Engineer: What surface of the target does this binder cover?

Analyst: The target is an archaeal class I SAM-dependent methyltransferase. The binder, a 65-residue helical miniprotein, covers a patch made of two loops and a helix near the N-terminus. All structures and outcomes here come from computation rather than experiment.

Engineer: The target sequence is MFREKMHHGMMRERAYNLKEIVDFLGINKDWDVADLGAGDGYFSKEFLKYARSVTAIDIDIDCCSDELKEMGIKTIKADLCKYSEGKYHLLFMANVYHGLRRSCRESILNNMAKMSLKYIAILDFNEKRLFGPPFRVKKEEVIDDFLSVGFKVVKIKDLEFHYLILFEKS

The starting binder is MTAQEEKNRLQDLIEEAVERGDEEAFLRLLRELQEAARRDGYSEEAIEMSRDYYMMLWEERRAAQ

In silico complex, binder last:
């Protein structure tokens, strides 16, 4: 039984400083932001404080969509392997890419490339595993993946158990 | 076997012990993971986060029964 989103959520206050992530990504009032694999909207809620708009996209968003909509977050129930609608200044994906890469690498890369006007940000587990999912994708593999669909690395932030990579459309 | 491969193996064994309810194995393997992490230079704070994670996983699995 994988409960990656739930287990991550229980540790997420200890793993992240949300303001530092917002500042690192440069989220601002000129940006429409998509939170891909948003879950209960943990990042979406913070991003809404700074962005022009936030759209939370998740295949299992039913549990939380009413709450998110009341806060002003747009919600879309979609399978990201098959979904490429909309245009956003920033696509953000936290703790989801390792799973989607395993199941639909080519599709997810193409779909994200279509939806991004400028930026993609990937936050995922690094190889310093002391907790969390057993299956992971190396930072270098993520970089190679997005280079292959027309992006380049702008900057990287290494956290104790995660990496955060900001890509820009070439 | 690299230090990270050994820790990954320990983590897999811990998750198996959680699933089957083997508390003695769970606690022993968790101690082994903590010691391996210290040898590999992890901070005590990181080791505490790891311990808390697996304790929560244990408690959640027991509550689900």
């Amino acid at each position: 039984m994988f409960r990656e989103k739930m287990h991550h959520g229980m540790m997420r206050e200890r793993a992240y400083n949300l303001k530092e992530i917002v500042d690192f990504l440069g989220i601002n009032k000129d940006w429409d932001v998509a939170d891909l694999g948003a879950g209960d909207g943990y990042f979406s809620k913070e991003f809404l404080k700074y962005a022009r708009s936030v759209t939370a996209i998740d295949i299992d968003i039913d549990c939380c969509s009413d709450e998110l909509k009341e806060m002003g977050i747009k919600t879309i129930k979609a399978d990201l392997c098959k979904y490429s609608e909309g245009k956003y200044h920033l696509l953000f994906m936290a703790n989801v890419y390792h799973g989607l890469r395993r199941s639909c690498r080519e599709s997810i890369l193409n779909n994200m490339a279509k939806m991004s006007l400028k930026y993609i940000a990937i936050l995922d587990f690094n190889e310093k595993r002391l907790f969390g999912p057993p299956f992971r994708v190396k930072k270098e593999e993520v970089i190679d993946d997005f280079l292959s669909v027309g992006f380049k690395v702008v900057k990287i932030k290494d956290l104790e158990f995660h990496y955060l990579i900001l890509f820009e459309k070439s | 076997m690299t230090a990270q491969e050994e820790k990954n193996r320990l983590q897999d064994l811990i998750e198996e012990a959680v699933e089957r309810g083997d508390e003695e194995a769970f606690l022993r393997l968790l101690r082994e993971l903590q010691e391996a992490a210290r040898r590999d230079g992890y901070s005590e704070e990181a080791i505490e986060m790891s311990r808390d994670y697996y304790m929560m996983l244990w408690e959640e699995r027991r509550a689900a029964q």

Each mutant is compared with the template, the best design so far. With A37I and A46R, does predicted binding go down?

Analyst: Yes, it goes down. A37 in helix 2 rests against target L130, and A46 in helix 3 against target F161. The mutant cannot be placed reliably. Crowding is plausible, but neither substitution can be singled out.

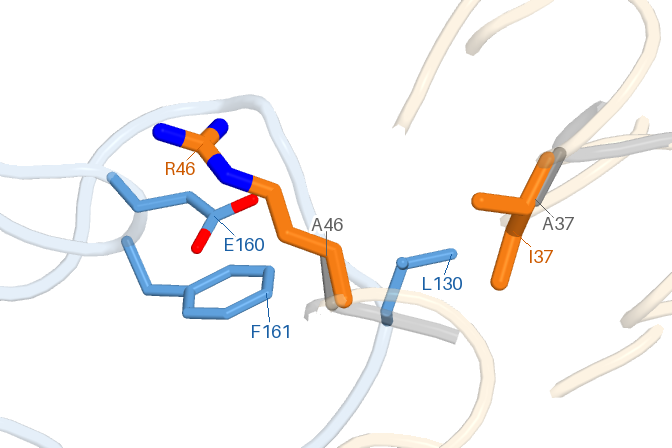
A37I and A46R overlaid on the template's pose near target L130, E160 and F161, with old side chains gray, new ones orange and target residues blue. Only one of the repeated predictions is pictured each time, with dashes for its possible hydrogen bonds; the discussion ignores those that don't recur across predictions.

Engineer: Does M49A weaken or strengthen binding?

Analyst: It weakens it, in the prediction. M49 in helix 3 lies against target R14 and F131. Alanine probably cannot fill that space, and no dependable pose emerges.

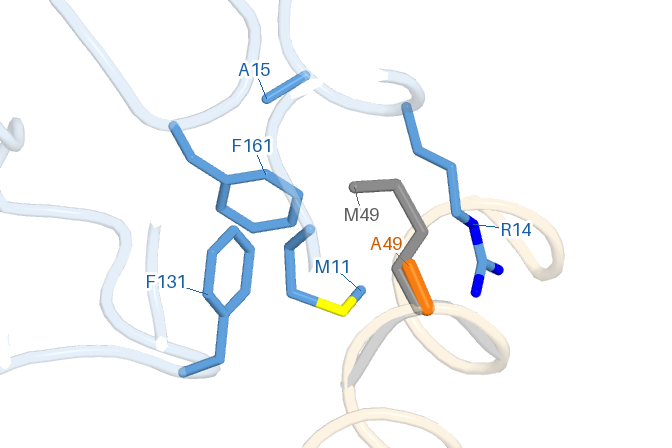
M49A overlaid on the template's pose near target M11, R14, A15, F131 and F161.

Engineer: Say we introduce E60N. Gain, loss or no real change?

Analyst: No real change is predicted, so the template stays. E60, late in helix 3, has no lasting target contact to lose, though the mutant's pose is uncertain.

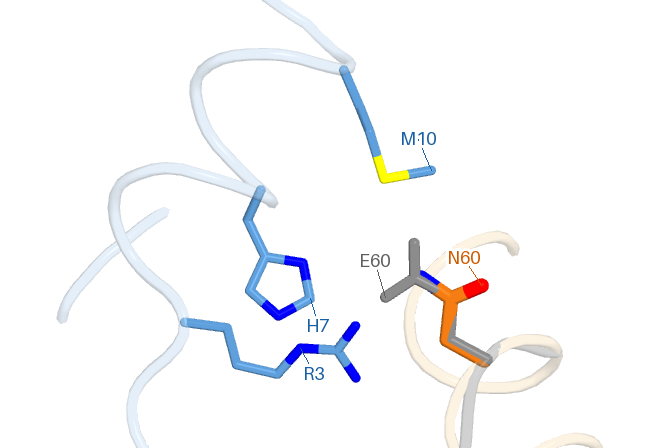
E60N overlaid on the template's pose near target R3, H7 and M10.

Engineer: Claim: the mutant with E45N and A46G binds better. Agree?

Analyst: Agree, it is predicted to bind far better and becomes the template. E45 had no stable contact, whereas N45 hydrogen-bonds to target R14, including its backbone. G46 only grazes target L130, E160 and F161. Binder S43 gains hydrogen bonds to target E160, and binder E48 meets target R14. Glycine may let helix 3 settle closer, though both substitutions could contribute.

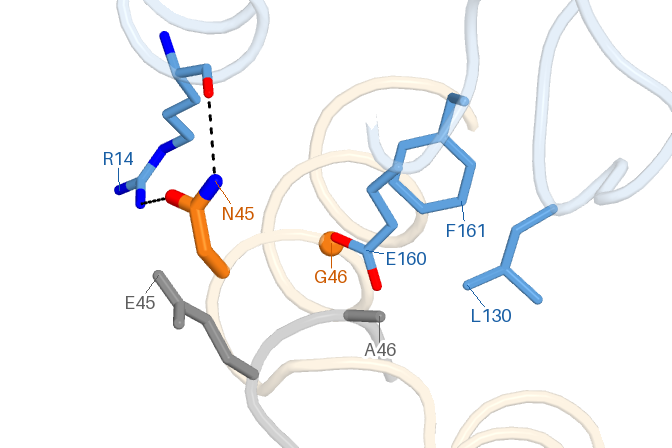
E45N and A46G with target R14, L130, E160 and F161.

Engineer: After Q11D, does predicted binding drop?

Analyst: Yes, sharply. Q11 in helix 1 hydrogen-bonds to the backbone of target R129 and F131 and touches L130. Aspartate trades those contacts for a salt bridge to target R129. A short, charged side chain probably fits poorly beside that leucine.

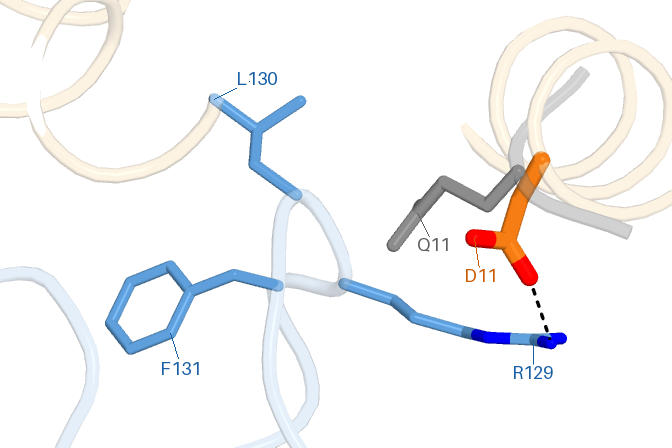
Q11D with target R129, L130 and F131.

Engineer: Does E48Y weaken or strengthen binding?

Analyst: It strengthens predicted binding and is carried forward. Both residues lie against target R14, but an aromatic ring may offer the arginine a broader surface. The gain comes despite binder D52 losing its salt bridge to R14, and binder M56 and E60 leaving target M6.

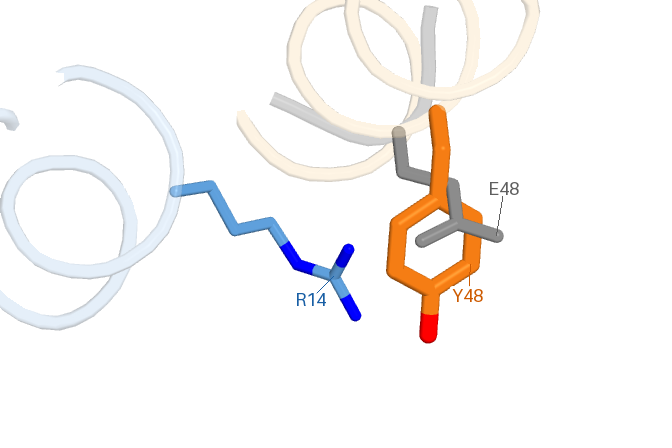
E48Y with target R14.

Engineer: Suppose we make K7R and S50A. Gain, loss or neither?

Analyst: A large predicted loss. Position 7 in helix 1 only skims the target either way. A50 in helix 3 still touches target L130 but lacks serine's hydrogen bond to its backbone. Binder Q11 shifts its backbone bonding from target R129 and F131 to L130. The disturbed bonding may explain the loss.

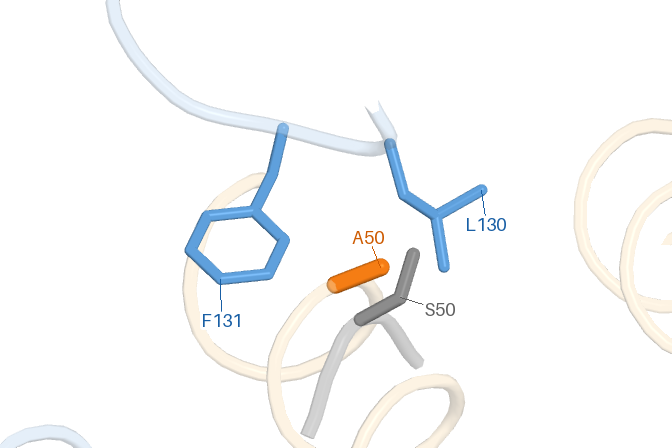
S50A with target L130 and F131.

Engineer: Claim: V18I, N45R, G46Q and M49F together improve binding. Agree?

Analyst: Disagree; predicted binding is far worse. Position 18 stays off the interface. R45 gives up hydrogen bonds with target R14 for a salt bridge to E160. Q46 presses on target E160 and F161, and F49 adds F161 to methionine's contacts. Losing the R14 bonds or filling the space at 46 could be responsible.

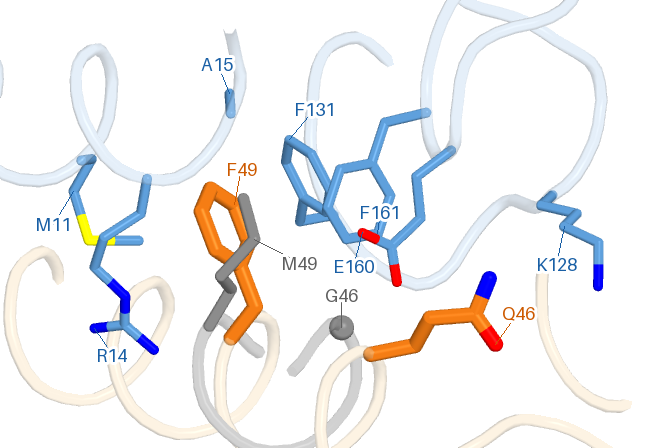
M49F and G46Q with target M11, R14, A15, K128, F131, E160 and F161.

Engineer: With K7V, N8Q, Q11M and Y53S, does predicted binding fall?

Analyst: Yes, steeply. Positions 7 and 8 contribute little before or after. M11 on the binder touches the target loop without glutamine's hydrogen bonds, and binder D12 and E15 lose their salt bridges to target R129. In helix 3, Y53 covers target M11, F131 and G132, while serine reaches only F131. Any of these losses may matter.

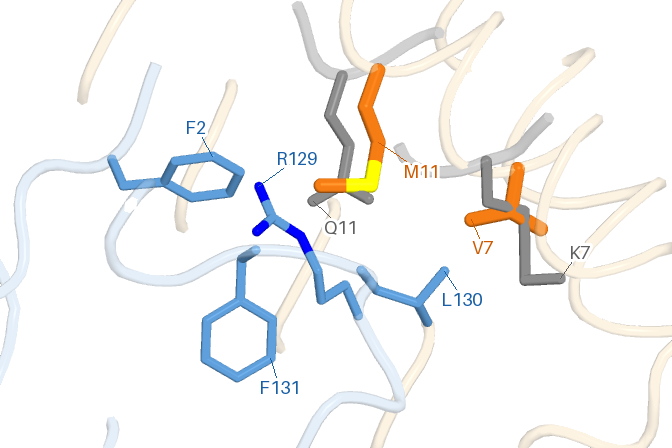
Q11M and K7V with target F2, R129, L130 and F131.

Engineer: Does Y53E alone weaken or strengthen binding?

Analyst: It greatly weakens predicted binding, leaving no reliable pose. A carboxylate is presumably a poor replacement for a ring lying on nonpolar target M11 and F131.

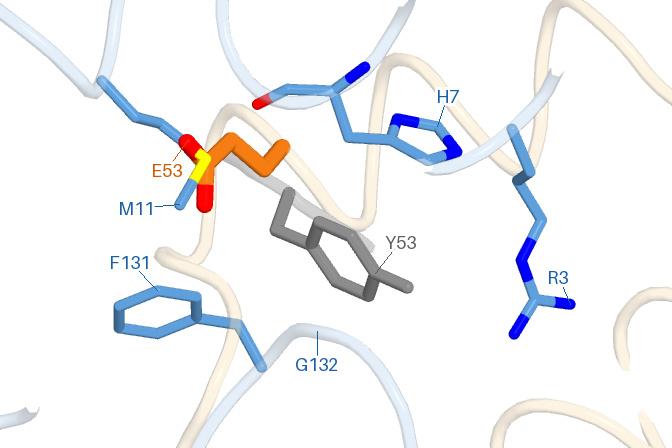
Y53E overlaid on the template's pose near target R3, H7, M11, F131 and G132.

Engineer: Say we combine A37E and Y53W. Gain, loss or no change?

Analyst: A large predicted loss, with the placement uncertain. Glutamate would put charge beside target L130, and tryptophan may be too bulky for tyrosine's spot on target F131. Their effects cannot be separated.

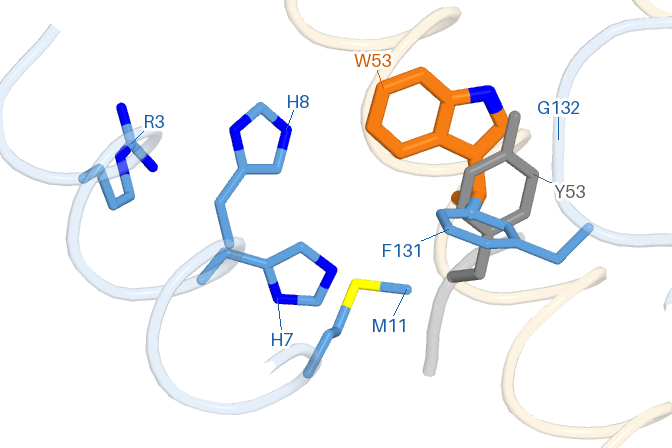
Y53W with target R3, H7, H8, M11, F131 and G132.

Engineer: Claim: L33S with M49F binds better. Agree?

Analyst: Disagree; it is modelled as far worse and finds no convincing pose. L33 in helix 2 contacts target L130, so serine probably removes hydrophobic cover. Replacing M49, which spans target M11, R14, A15 and F131, could also contribute.

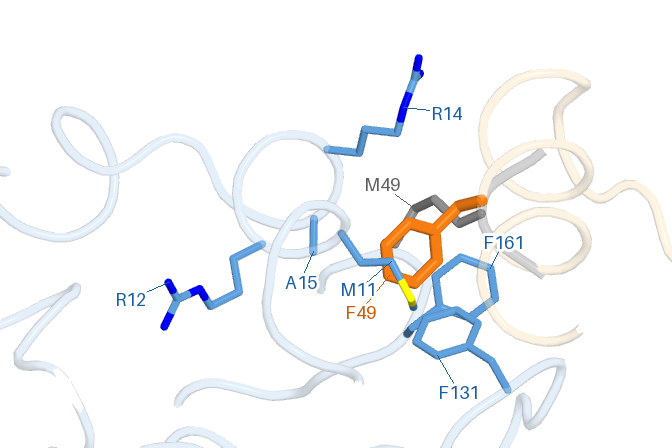
M49F overlaid on the template's pose near target M11, R12, R14, A15, F131 and F161.

Engineer: After K7R, Q11I, Y42F and S50A, does predicted binding go down?

Analyst: No, it goes up, and this becomes the template. R7 now hydrogen-bonds to the backbone of target R129, while I11 lies against R129 and L130 without glutamine's hydrogen bonds. F42, in a binder loop, adds target E160 to its contacts with K128, L130 and F161. A50 loses serine's bond to the target L130 backbone, but binder Y54 supplies one. K7R and S50A fared badly as a pair, so Q11I, Y42F or both evidently change their context, perhaps through more nonpolar packing.

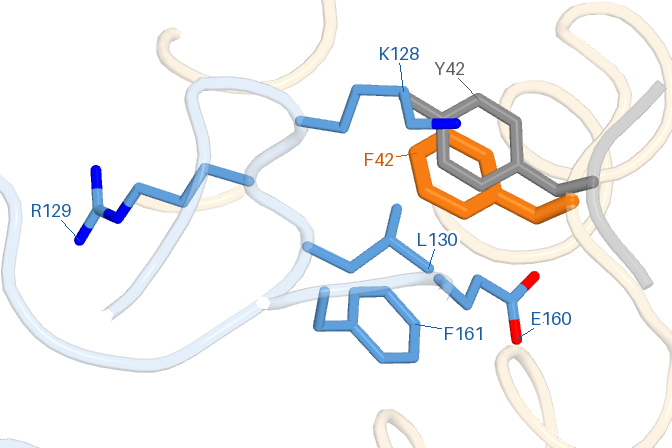
Y42F with target K128, R129, L130, E160 and F161.

Engineer: Do E15D, L33N, N45D and M56K weaken or strengthen binding?

Analyst: They weaken it greatly, by prediction. Binder position 15 remains marginal. N33 hardly reaches target L130, and K56 in helix 3 loses methionine's packing on target H8. D45 replaces the hydrogen bonds to target R14 with a salt bridge, and binder Y54 loses its backbone bond to target L130. The new charge pair apparently cannot offset these losses.

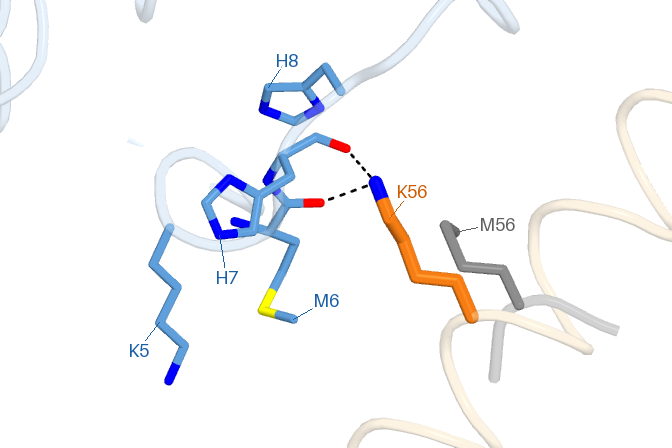
M56K with target K5, M6, H7 and H8.

Engineer: Suppose we make Y48R and M49F. Gain, loss or neither?

Analyst: Neither, as modelled, so the template stays. R48 scarcely meets target R14, and binder N45 loses its bonds there, but binder D52 regains its salt bridge. F49 keeps target R14, A15 and F131 while exchanging F161 for M11. These changes may cancel, and phenylalanine seems tolerable here.

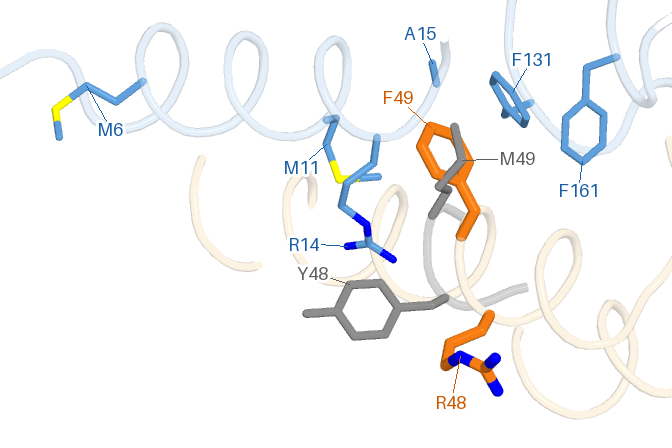
Y48R and M49F with target M6, M11, R14, A15, F131 and F161.

Engineer: Claim: G46A binds better than the template. Agree?

Analyst: Disagree; predicted binding is worse. Alanine touches target F161, but binder F42 loses contact with target E160. Even a methyl group seems to hinder the close approach that glycine allows.

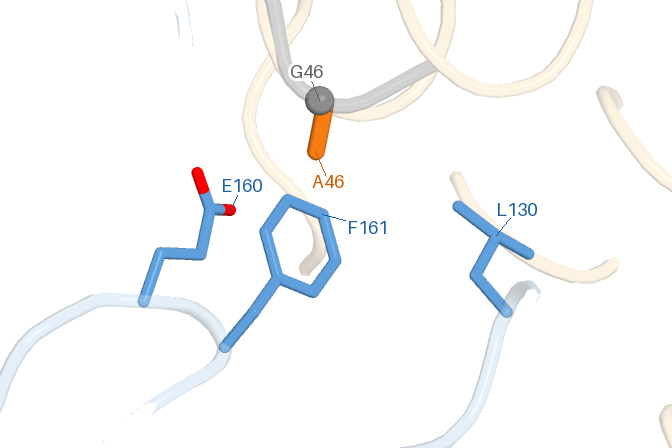
G46A with target L130, E160 and F161.

Engineer: With Q4W, E15Q, G46R and E60W, does predicted binding decline?

Analyst: Yes, heavily, and the pose is unresolved. Q4 in helix 1 hydrogen-bonds to the target R129 backbone, whereas binder E15 and E60 contribute little. Arginine at the tight position 46 is a likely cause, though it is not isolated.

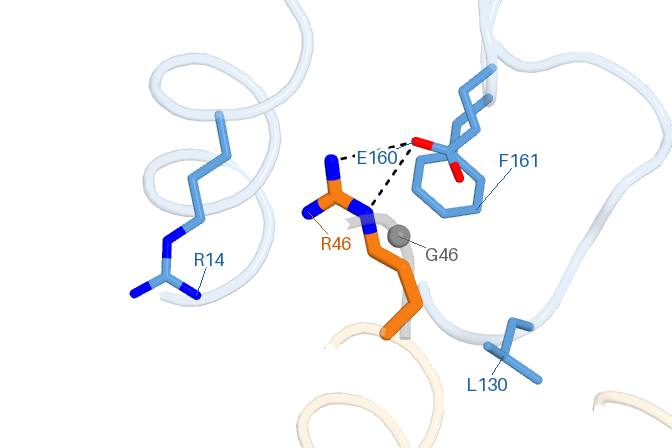
G46R with target R14, L130, E160 and F161.

Engineer: Which design is best overall?

Analyst: The one carrying K7R, Q11I, Y42F, E45N, A46G, E48Y and S50A. It has a confidently modelled interface and is predicted to bind far better than the start.

Its sequence is MTAQEERNRLIDLIEEAVERGDEEAFLRLLRELQEAARRDGFSENGIYMARDYYMMLWEERRAAQ

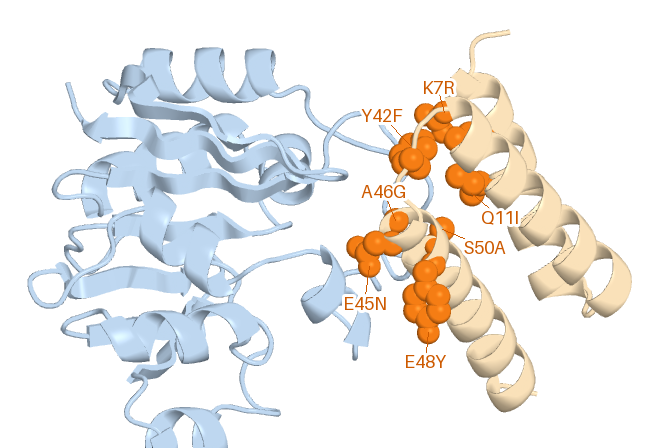
The final complex, with the target pale blue, the binder pale orange and side chains that differ from the start as orange spheres.

Engineer: What does this target want from a binder?

Analyst: The predictions favor nonpolar cover for target L130, F131 and F161, supplied by binder I11, L33, A37, F42, M49, A50 and Y53. They favor hydrogen bonds from binder Q4, R7 and Y54 to the backbone of target R129 and L130, and from binder S43 to target E160. Target R14 is well served by asparagine at 45 and tyrosine at 48, and position 46 does best as glycine.

On the binder, they disfavor a side chain at 46, alanine at 49 and acidic residues at 11 or 53. Polar residues at 33 and larger ones at 37 also look unfavorable, though they appear only alongside other substitutions. New salt bridges do not reliably repay lost packing or backbone hydrogen bonds.